Side-chain swaps in a minibinder against a Bacteroidota tetratricopeptide repeat protein

The target was a tetratricopeptide repeat protein from Bacteroidota: MKTYEEFLDTIKQSTPPKELSTHLLALWYDANNDWDKAHKYVDGPTDPTSHWIHAYLHRKEGDMANADYWYKRADKVRPDISLDEEWALIAKKLISLTR

The starting design was a minibinder of 84 residues: LLEGITEEEYDHIKDFARELLVERFGYSEEEVEEDEEVDELIEEAIEAAYVRAIESARERGRPFYGDHIMRFLPEVVEEYLEQQ

In silico complex, binder last:
């Protein structure tokens, strides 16, 4: 996946592109309103980016105690930006790292 | 350990409970790490929260996840301490 805009175009598809990383798959399923599947991709991994997405998903569902637990493990604090803005921020960071 | 919960998941749930007691319920870090009565409270609260998480997942027709135990822990702990 080369650009953020290319990733956004994939959200409209019925299935995710095969080349998506596990992090981008989590964001793809979240954008397609499948919170449970998005959560499954980030529930086991121990890297900080998985923890960040994990925290975001719990913020989205309104579980702030759970969210803050995972933000801390991502070396972050719960942000004041909107959920849509955070989703975009994570996606842009992930795509910039694959370049 | 609780059925369907890995040791790693249980460790995260215990860490969450310890942080909860320190940050919200006035316990010291020493108490949550070393006090056997506090550890028993934590384990009992986790078991009660586990039952609630299982029932919630069943009622919603959704998969059970270990971190759903964390969702119910604050209310379970509050109820336990109100009964003390």
């Amino acid at each position: 996946m080369k650009t953020y805009e290319e990733f956004l175009d994939t959200i409209k598809q019925s299935t995710p592109p095969k080349e998506l990383s596990t992090h981008l798959l989590a964001l793809w399923y979240d954008a397609n309103n499948d919170w449970d599947k998005a959560h499954k991709y980030v529930d086991g991994p121990t890297d900080p980016t998985s923890h960040w997405i994990h925290a975001y998903l719990h913020r989205k569902e309104g579980d702030m105690a759970n969210a803050d637990y995972w933000y801390k493990r991502a070396d972050k604090v719960r942000p004041d930006i909107s959920l849509d803005e955070e989703w975009a921020l994570i996606a842009k960071k992930l795509i910039s790292l694959t370049r | 350990l609780l059925e369907g919960i890995t040791e790693e998941e249980y460790d995260h749930i215990k860490d969450f409970a310890r942080e909860l007691l320190v940050e919200r319920f006035g316990y010291s870090e020493e108490e949550v790490e070393e006090d056997e009565e506090v550890d028993e409270l934590i384990e009992e609260a986790i078991e009660a929260a586990y039952v609630r998480a299982i029932e919630s997942a069943r009622e919603r027709g959704r998969p059970f996840y270990g971190d759903h135990i964390m969702r119910f822990l604050p209310e379970v702990v509050e109820e336990y301490l109100e009964q003390q």

The site lay mostly on helices of the target. It offered a nonpolar patch at A65, Y69 and W70, a group of polar side chains in H39, H54, H58 and N66, and charges of both signs, including the acidic D36, D43, E61 and D63 and the basic K72 and R73. The binder met it with helix 1, helix 4 and the loop leading into helix 4. All structures and binding outcomes described here were predicted by computation, not measured.

Each candidate carried one swap and was compared with the working design, the best sequence up to that point.

F16W gave a worse binder, by prediction. In helix 1 of the starting design, F16 lay against the target's A65 and Y69, but with tryptophan there the binder could not be placed reliably. Both side chains are aromatic, so the larger double ring may have been too bulky for the space.

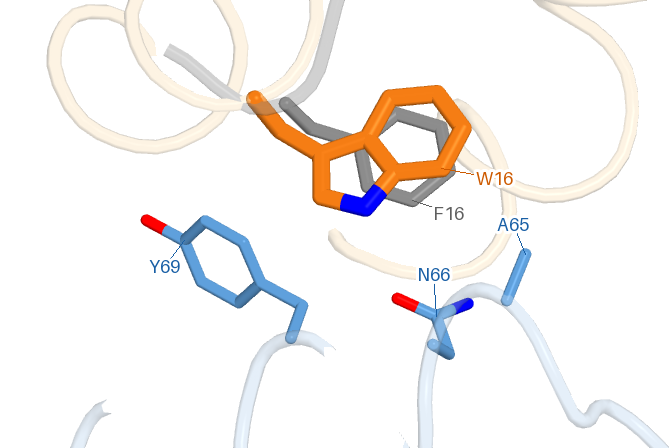
The binder's F16W swap, with the old side chain in gray, the new one in orange, and target residues A65, N66 and Y69 in blue. Each close-up shows one of several predicted models, with close polar atoms joined by dashes; the text follows the consensus of the predictions, so the two can differ.

When it came to F16V, predicted binding got worse. The phenyl ring's contact with the target's A65 and Y69 gave way to an uncertain arrangement of the two proteins. Valine is nonpolar but short, and it probably could not reach across the surface that the ring had covered.

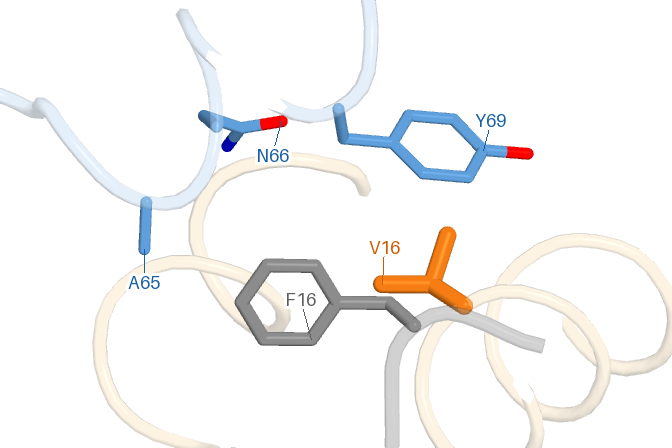
The binder's F16V swap beside target residues A65, N66 and Y69.

The D67P variant was predicted to bind less tightly than the working design. From helix 4, the binder's D67 had hydrogen-bonded to the target's H39, H54 and H58, with a backbone hydrogen bond to N66 as well. Proline has neither a carboxylate nor a backbone NH, and either loss could explain why no dependable complex emerged.

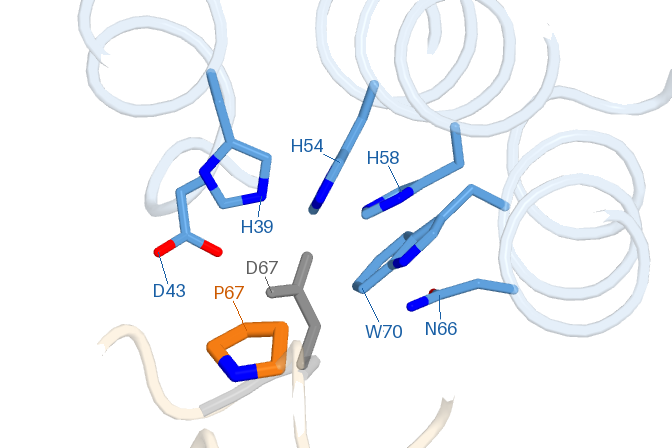
The D67P variant laid onto the earlier design's pose, with target residues H39, H54, H58 and N66.

Following D67N, modelled binding was reduced, and the binder's position became uncertain. Asparagine kept roughly the shape of aspartate and removed a negative charge near the target's D43, which might have eased repulsion. The result suggested that the carboxylate was worth more as a partner for the target's histidines than it cost beside that acid.

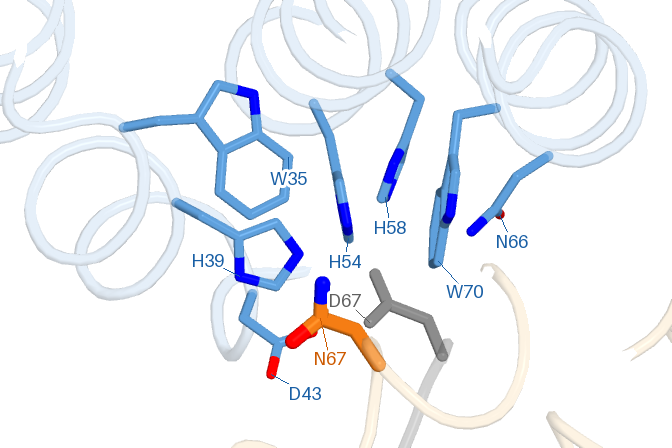
The binder's D67N swap among target residues H39, D43, H54 and H58.

Y65E made a poorer binder in the prediction. The binder's loop residue Y65 had rested on the target's D36 and H39 and hydrogen-bonded to the backbone of D36. The glutamate candidate had no well-defined binding mode, plausibly because it both gave up the ring's packing surface and brought a negative charge toward an aspartate.

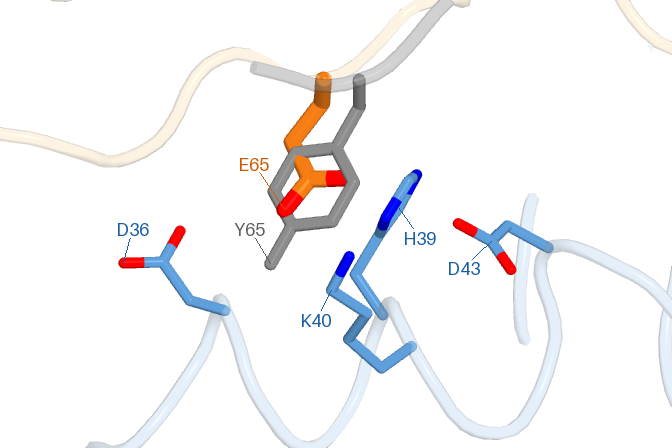
The binder's Y65E swap near target residues D36, H39, K40 and D43.

As for R62E, computed binding weakened. R62, in the same binder loop, had formed a salt bridge with the target's D36, and after the charge reversal no convincing complex was found. The likely cause was that an attraction had become a repulsion.

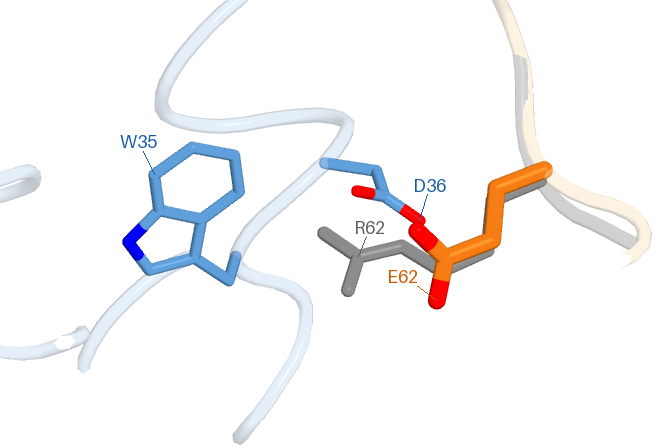
The binder's R62E swap beside target residues W35 and D36.

The M70F variant was expected to bind about as tightly as the working design, and it was not adopted. In the binder's helix 4, M70 had packed against the target's N66 and Y69, and phenylalanine touched the same residues. A nonpolar ring apparently fitted here without adding anything useful.

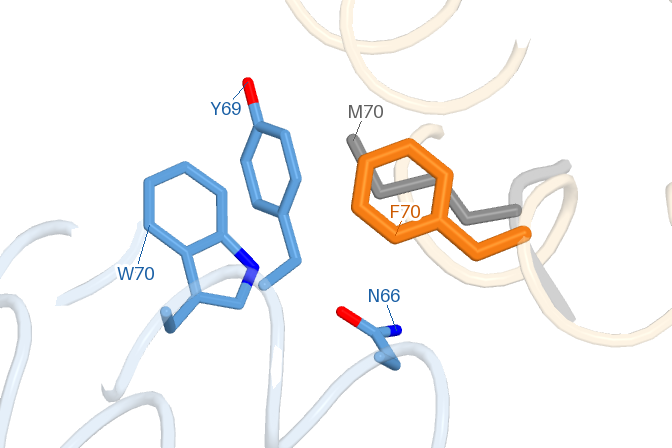
The binder's M70F swap with target residues N66, Y69 and W70.

After M70H, predicted binding fell. Where methionine had lain against the target's N66 and Y69, histidine left the docking in doubt. Since phenylalanine had been tolerated, the polarity of the imidazole was a more likely fault than the presence of a ring.

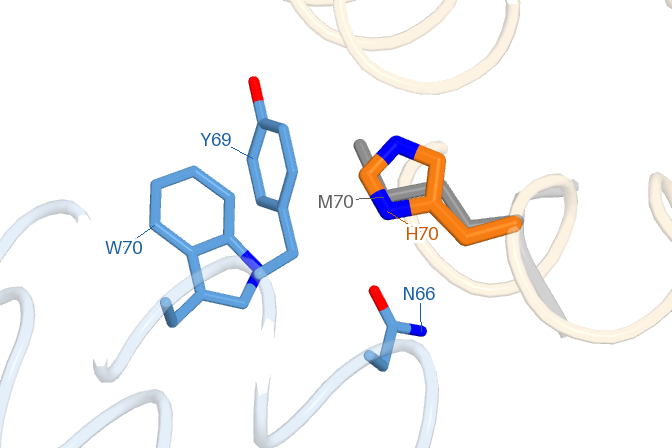
The binder's M70H swap with target residues N66, Y69 and W70.

F16I yielded a weaker binder, as modelled. No trustworthy arrangement replaced the packing of F16 on the target's A65 and Y69. Taken with valine and tryptophan, isoleucine suggested that hydrophobicity alone was insufficient at this helix 1 position, and that a flat ring of moderate size fitted best.

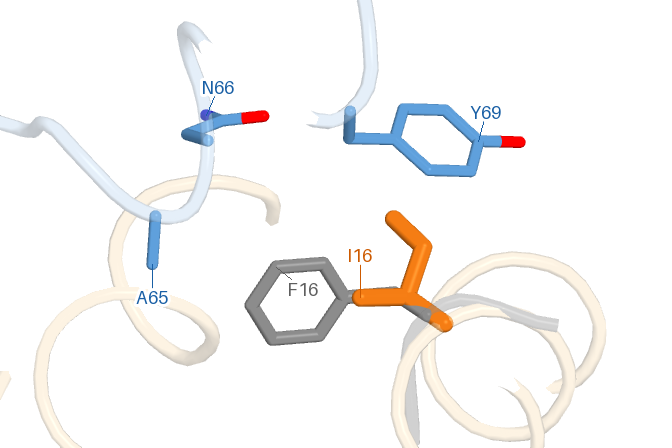
The binder's F16I swap beside target residues A65, N66 and Y69.

When it came to M70I, predicted binding got far better. Methionine had touched the target's N66 and Y69, whereas isoleucine sat against A65 and N66. Its compact, branched side chain may have fitted more closely beside the small alanine, with less flexibility to lose on binding. This candidate became the working design.

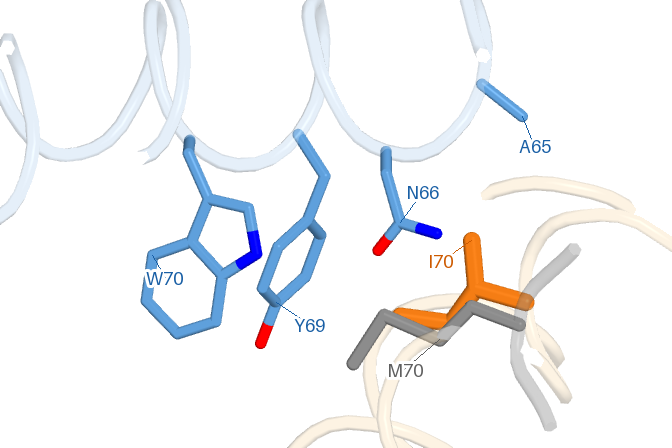
The binder's M70I swap with target residues A65, N66, Y69 and W70.

The Y65H variant was computed to bind about as tightly as the new working design. The binder's tyrosine now lay against the target's W35 and H39 and hydrogen-bonded to D36. Histidine kept a hydrogen bond to D36 and packed against D36 and H39, which seemed to offset the loss of W35. Tyrosine was retained.

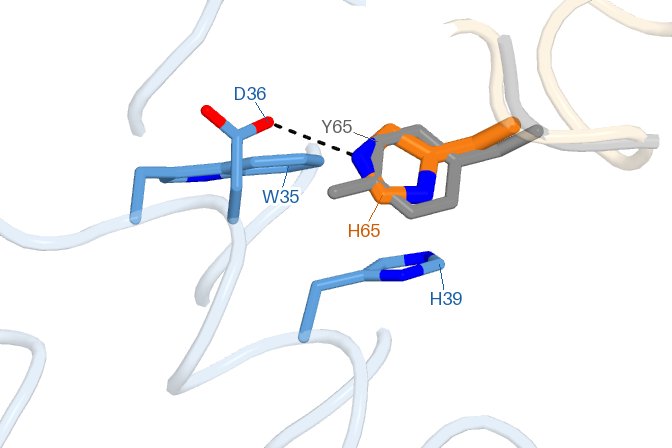
The binder's Y65H swap near target residues W35, D36 and H39.

Following R71L, predicted binding was greatly reduced. R71 of helix 4 had formed a salt bridge with the target's E61 at the start, and in the working design it leaned on D63. With leucine, the binder had no reliable placement. A long, positive side chain presumably suited this acidic stretch much better than a shorter hydrocarbon.

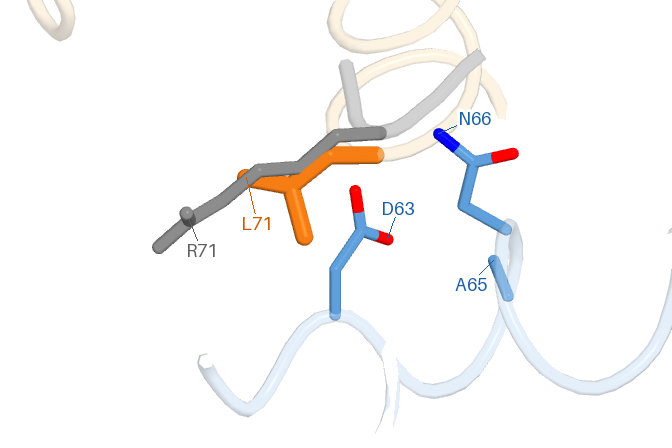
The binder's R71L swap beside target residues D63, A65 and N66.

I13A produced a far better binder, by prediction. Neither isoleucine nor alanine at this helix 1 position made lasting contact with the target, and the neighboring H12 lost its backbone hydrogen bond to the target's Y69. The contacts therefore did not explain the gain, although a smaller side chain might have let the binder's helices settle differently. The swap joined M70I in the working design.

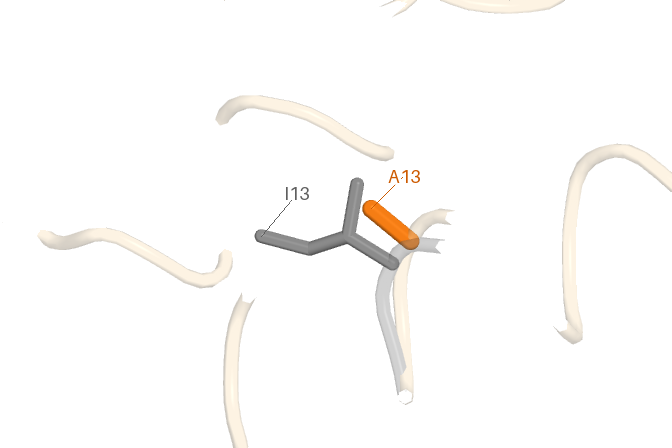
The binder's I13A swap, with no target residue near enough to be drawn.

With Y65L, modelled binding stayed about where it was. The binder's tyrosine had covered the target's W35, D36 and H39 and hydrogen-bonded to D36. Leucine touched only W35, while the binder's D67 gained packing against the target's H58. Nonpolar contact could apparently stand in for the hydrogen bond, but the swap was not carried forward.

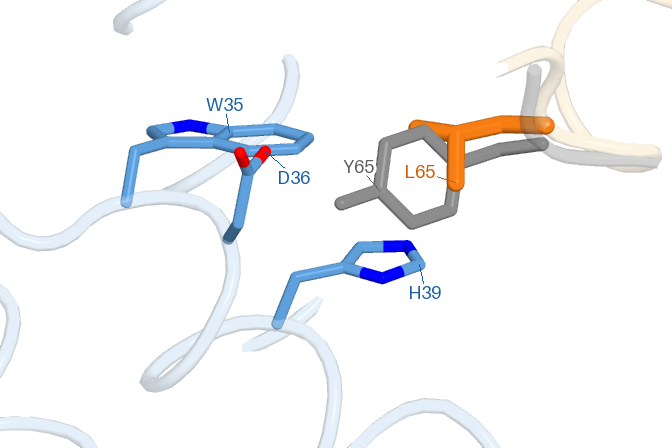
The binder's Y65L swap near target residues W35, D36 and H39.

The H12S variant was predicted to bind far less tightly than the working design. In helix 1, H12 had hydrogen-bonded to the target's Y69 and lain against both Y69 and W70. Serine kept the bond and the packing with Y69 but fell short of W70, and the binder's D67 came close to the like charge of the target's D43. A hydrogen bond without the ring's breadth seemed insufficient.

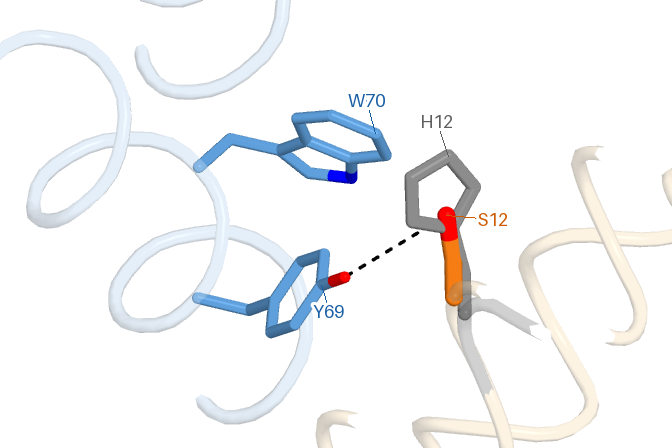
The binder's H12S swap beside target residues Y69 and W70.

Following Y65H, this time in the design carrying I13A, computed binding was reduced. Histidine still hydrogen-bonded to the target's D36, but its packing was confined to H39, where tyrosine had also covered W35 and D36. The earlier, neutral histidine candidate had packed against D36 too, which may account for the difference. The effect of a swap could thus depend on the rest of the binder.

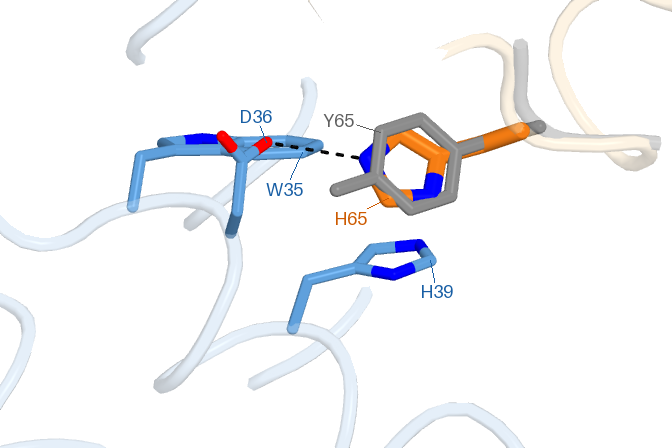
The binder's Y65H swap with target residues W35, D36 and H39.

H12Q gave a much worse binder in the prediction. Glutamine preserved histidine's contact with the target's Y69 and W70 but lost the hydrogen bond to Y69, and the binder's D67 again approached the target's D43. Read alongside serine, this suggested that histidine was valuable because it supplied the bond and the broad packing together.

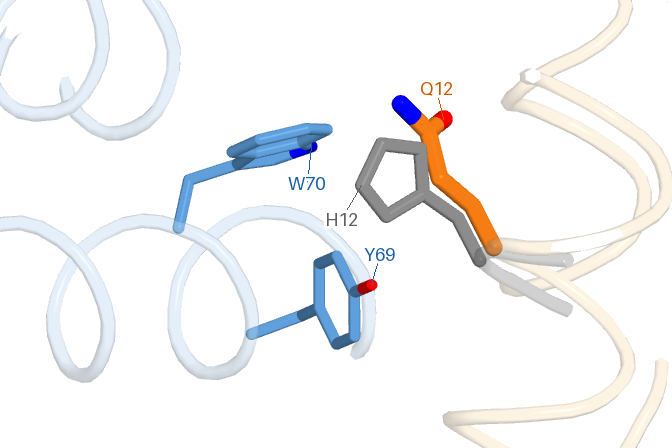
The binder's H12Q swap beside target residues Y69 and W70.

In the case of E9Q, predicted binding got worse. E9 of helix 1 had been near the target's D43 at the start but had no persistent partner in the working design. Glutamine only grazed D43, while the binder's D67 moved near that same acid. Removing one negative charge may thus have allowed repulsion elsewhere, though such slight contacts left the cause unclear.

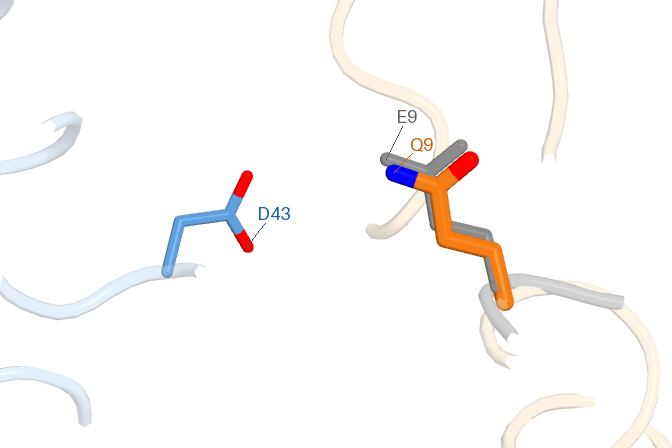
The binder's E9Q swap near target residue D43.

The Y65N variant was expected to bind far less tightly than the working design. Asparagine made a hydrogen bond to the target's H39, but gave up tyrosine's bond to D36 and all its packing on W35, D36 and H39. Since leucine had held level without a hydrogen bond, the lost packing was the more probable cause.

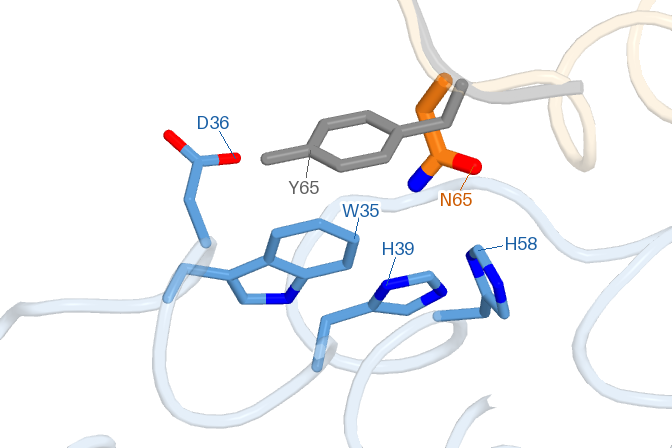
The binder's Y65N swap with target residues W35, D36, H39 and H58.

The best design overall carried I13A and M70I, and was predicted to bind far better than the starting design, with a confidently modelled interface. Its sequence was: LLEGITEEEYDHAKDFARELLVERFGYSEEEVEEDEEVDELIEEAIEAAYVRAIESARERGRPFYGDHIIRFLPEVVEEYLEQQ

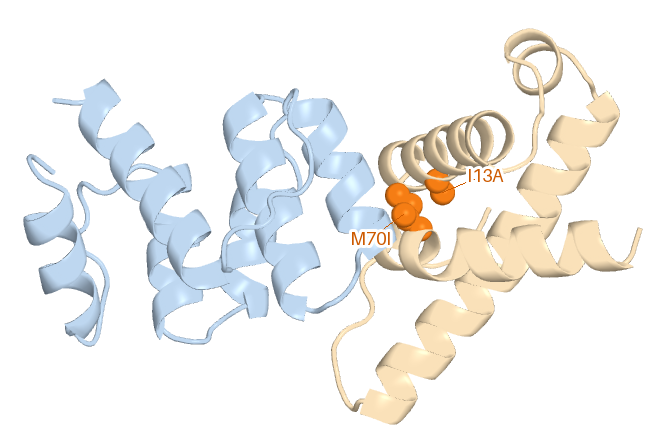
The whole final complex, with the target in pale blue, the binder in pale orange, and the side chains changed by I13A and M70I as orange spheres.

The predictions favored a binder that covered the target's A65, Y69 and W70 with closely fitted side chains. Binder position 12 did best with histidine, which both packed and hydrogen-bonded, and position 16 with phenylalanine. Position 70 did best with isoleucine, which in the final complex touched the target's A65, N66 and Y69. Alanine was preferred to isoleucine at position 13, although it had no steady contact of its own.

Around that patch, the predictions favored aspartate at binder position 67 for the target's H39, H54 and H58, and arginines at 62 and 71 facing the target's D36 and D63. Position 65 called for a sizeable packing surface, supplied by tyrosine or about equally by leucine. The final complex also had salt bridges from the binder's E19 to the target's K72 and R73 and from E23 to K72, and a hydrogen bond from the binder's H68 to the target's E61, but no swap tested these. The changes to avoid, on the same computed evidence, were a larger ring or a branched aliphatic side chain at 16, serine or glutamine at 12, glutamine at 9, glutamate at 62 or 65, smaller polar residues at 65, histidine at 70, and loss of the charge at 67 or 71.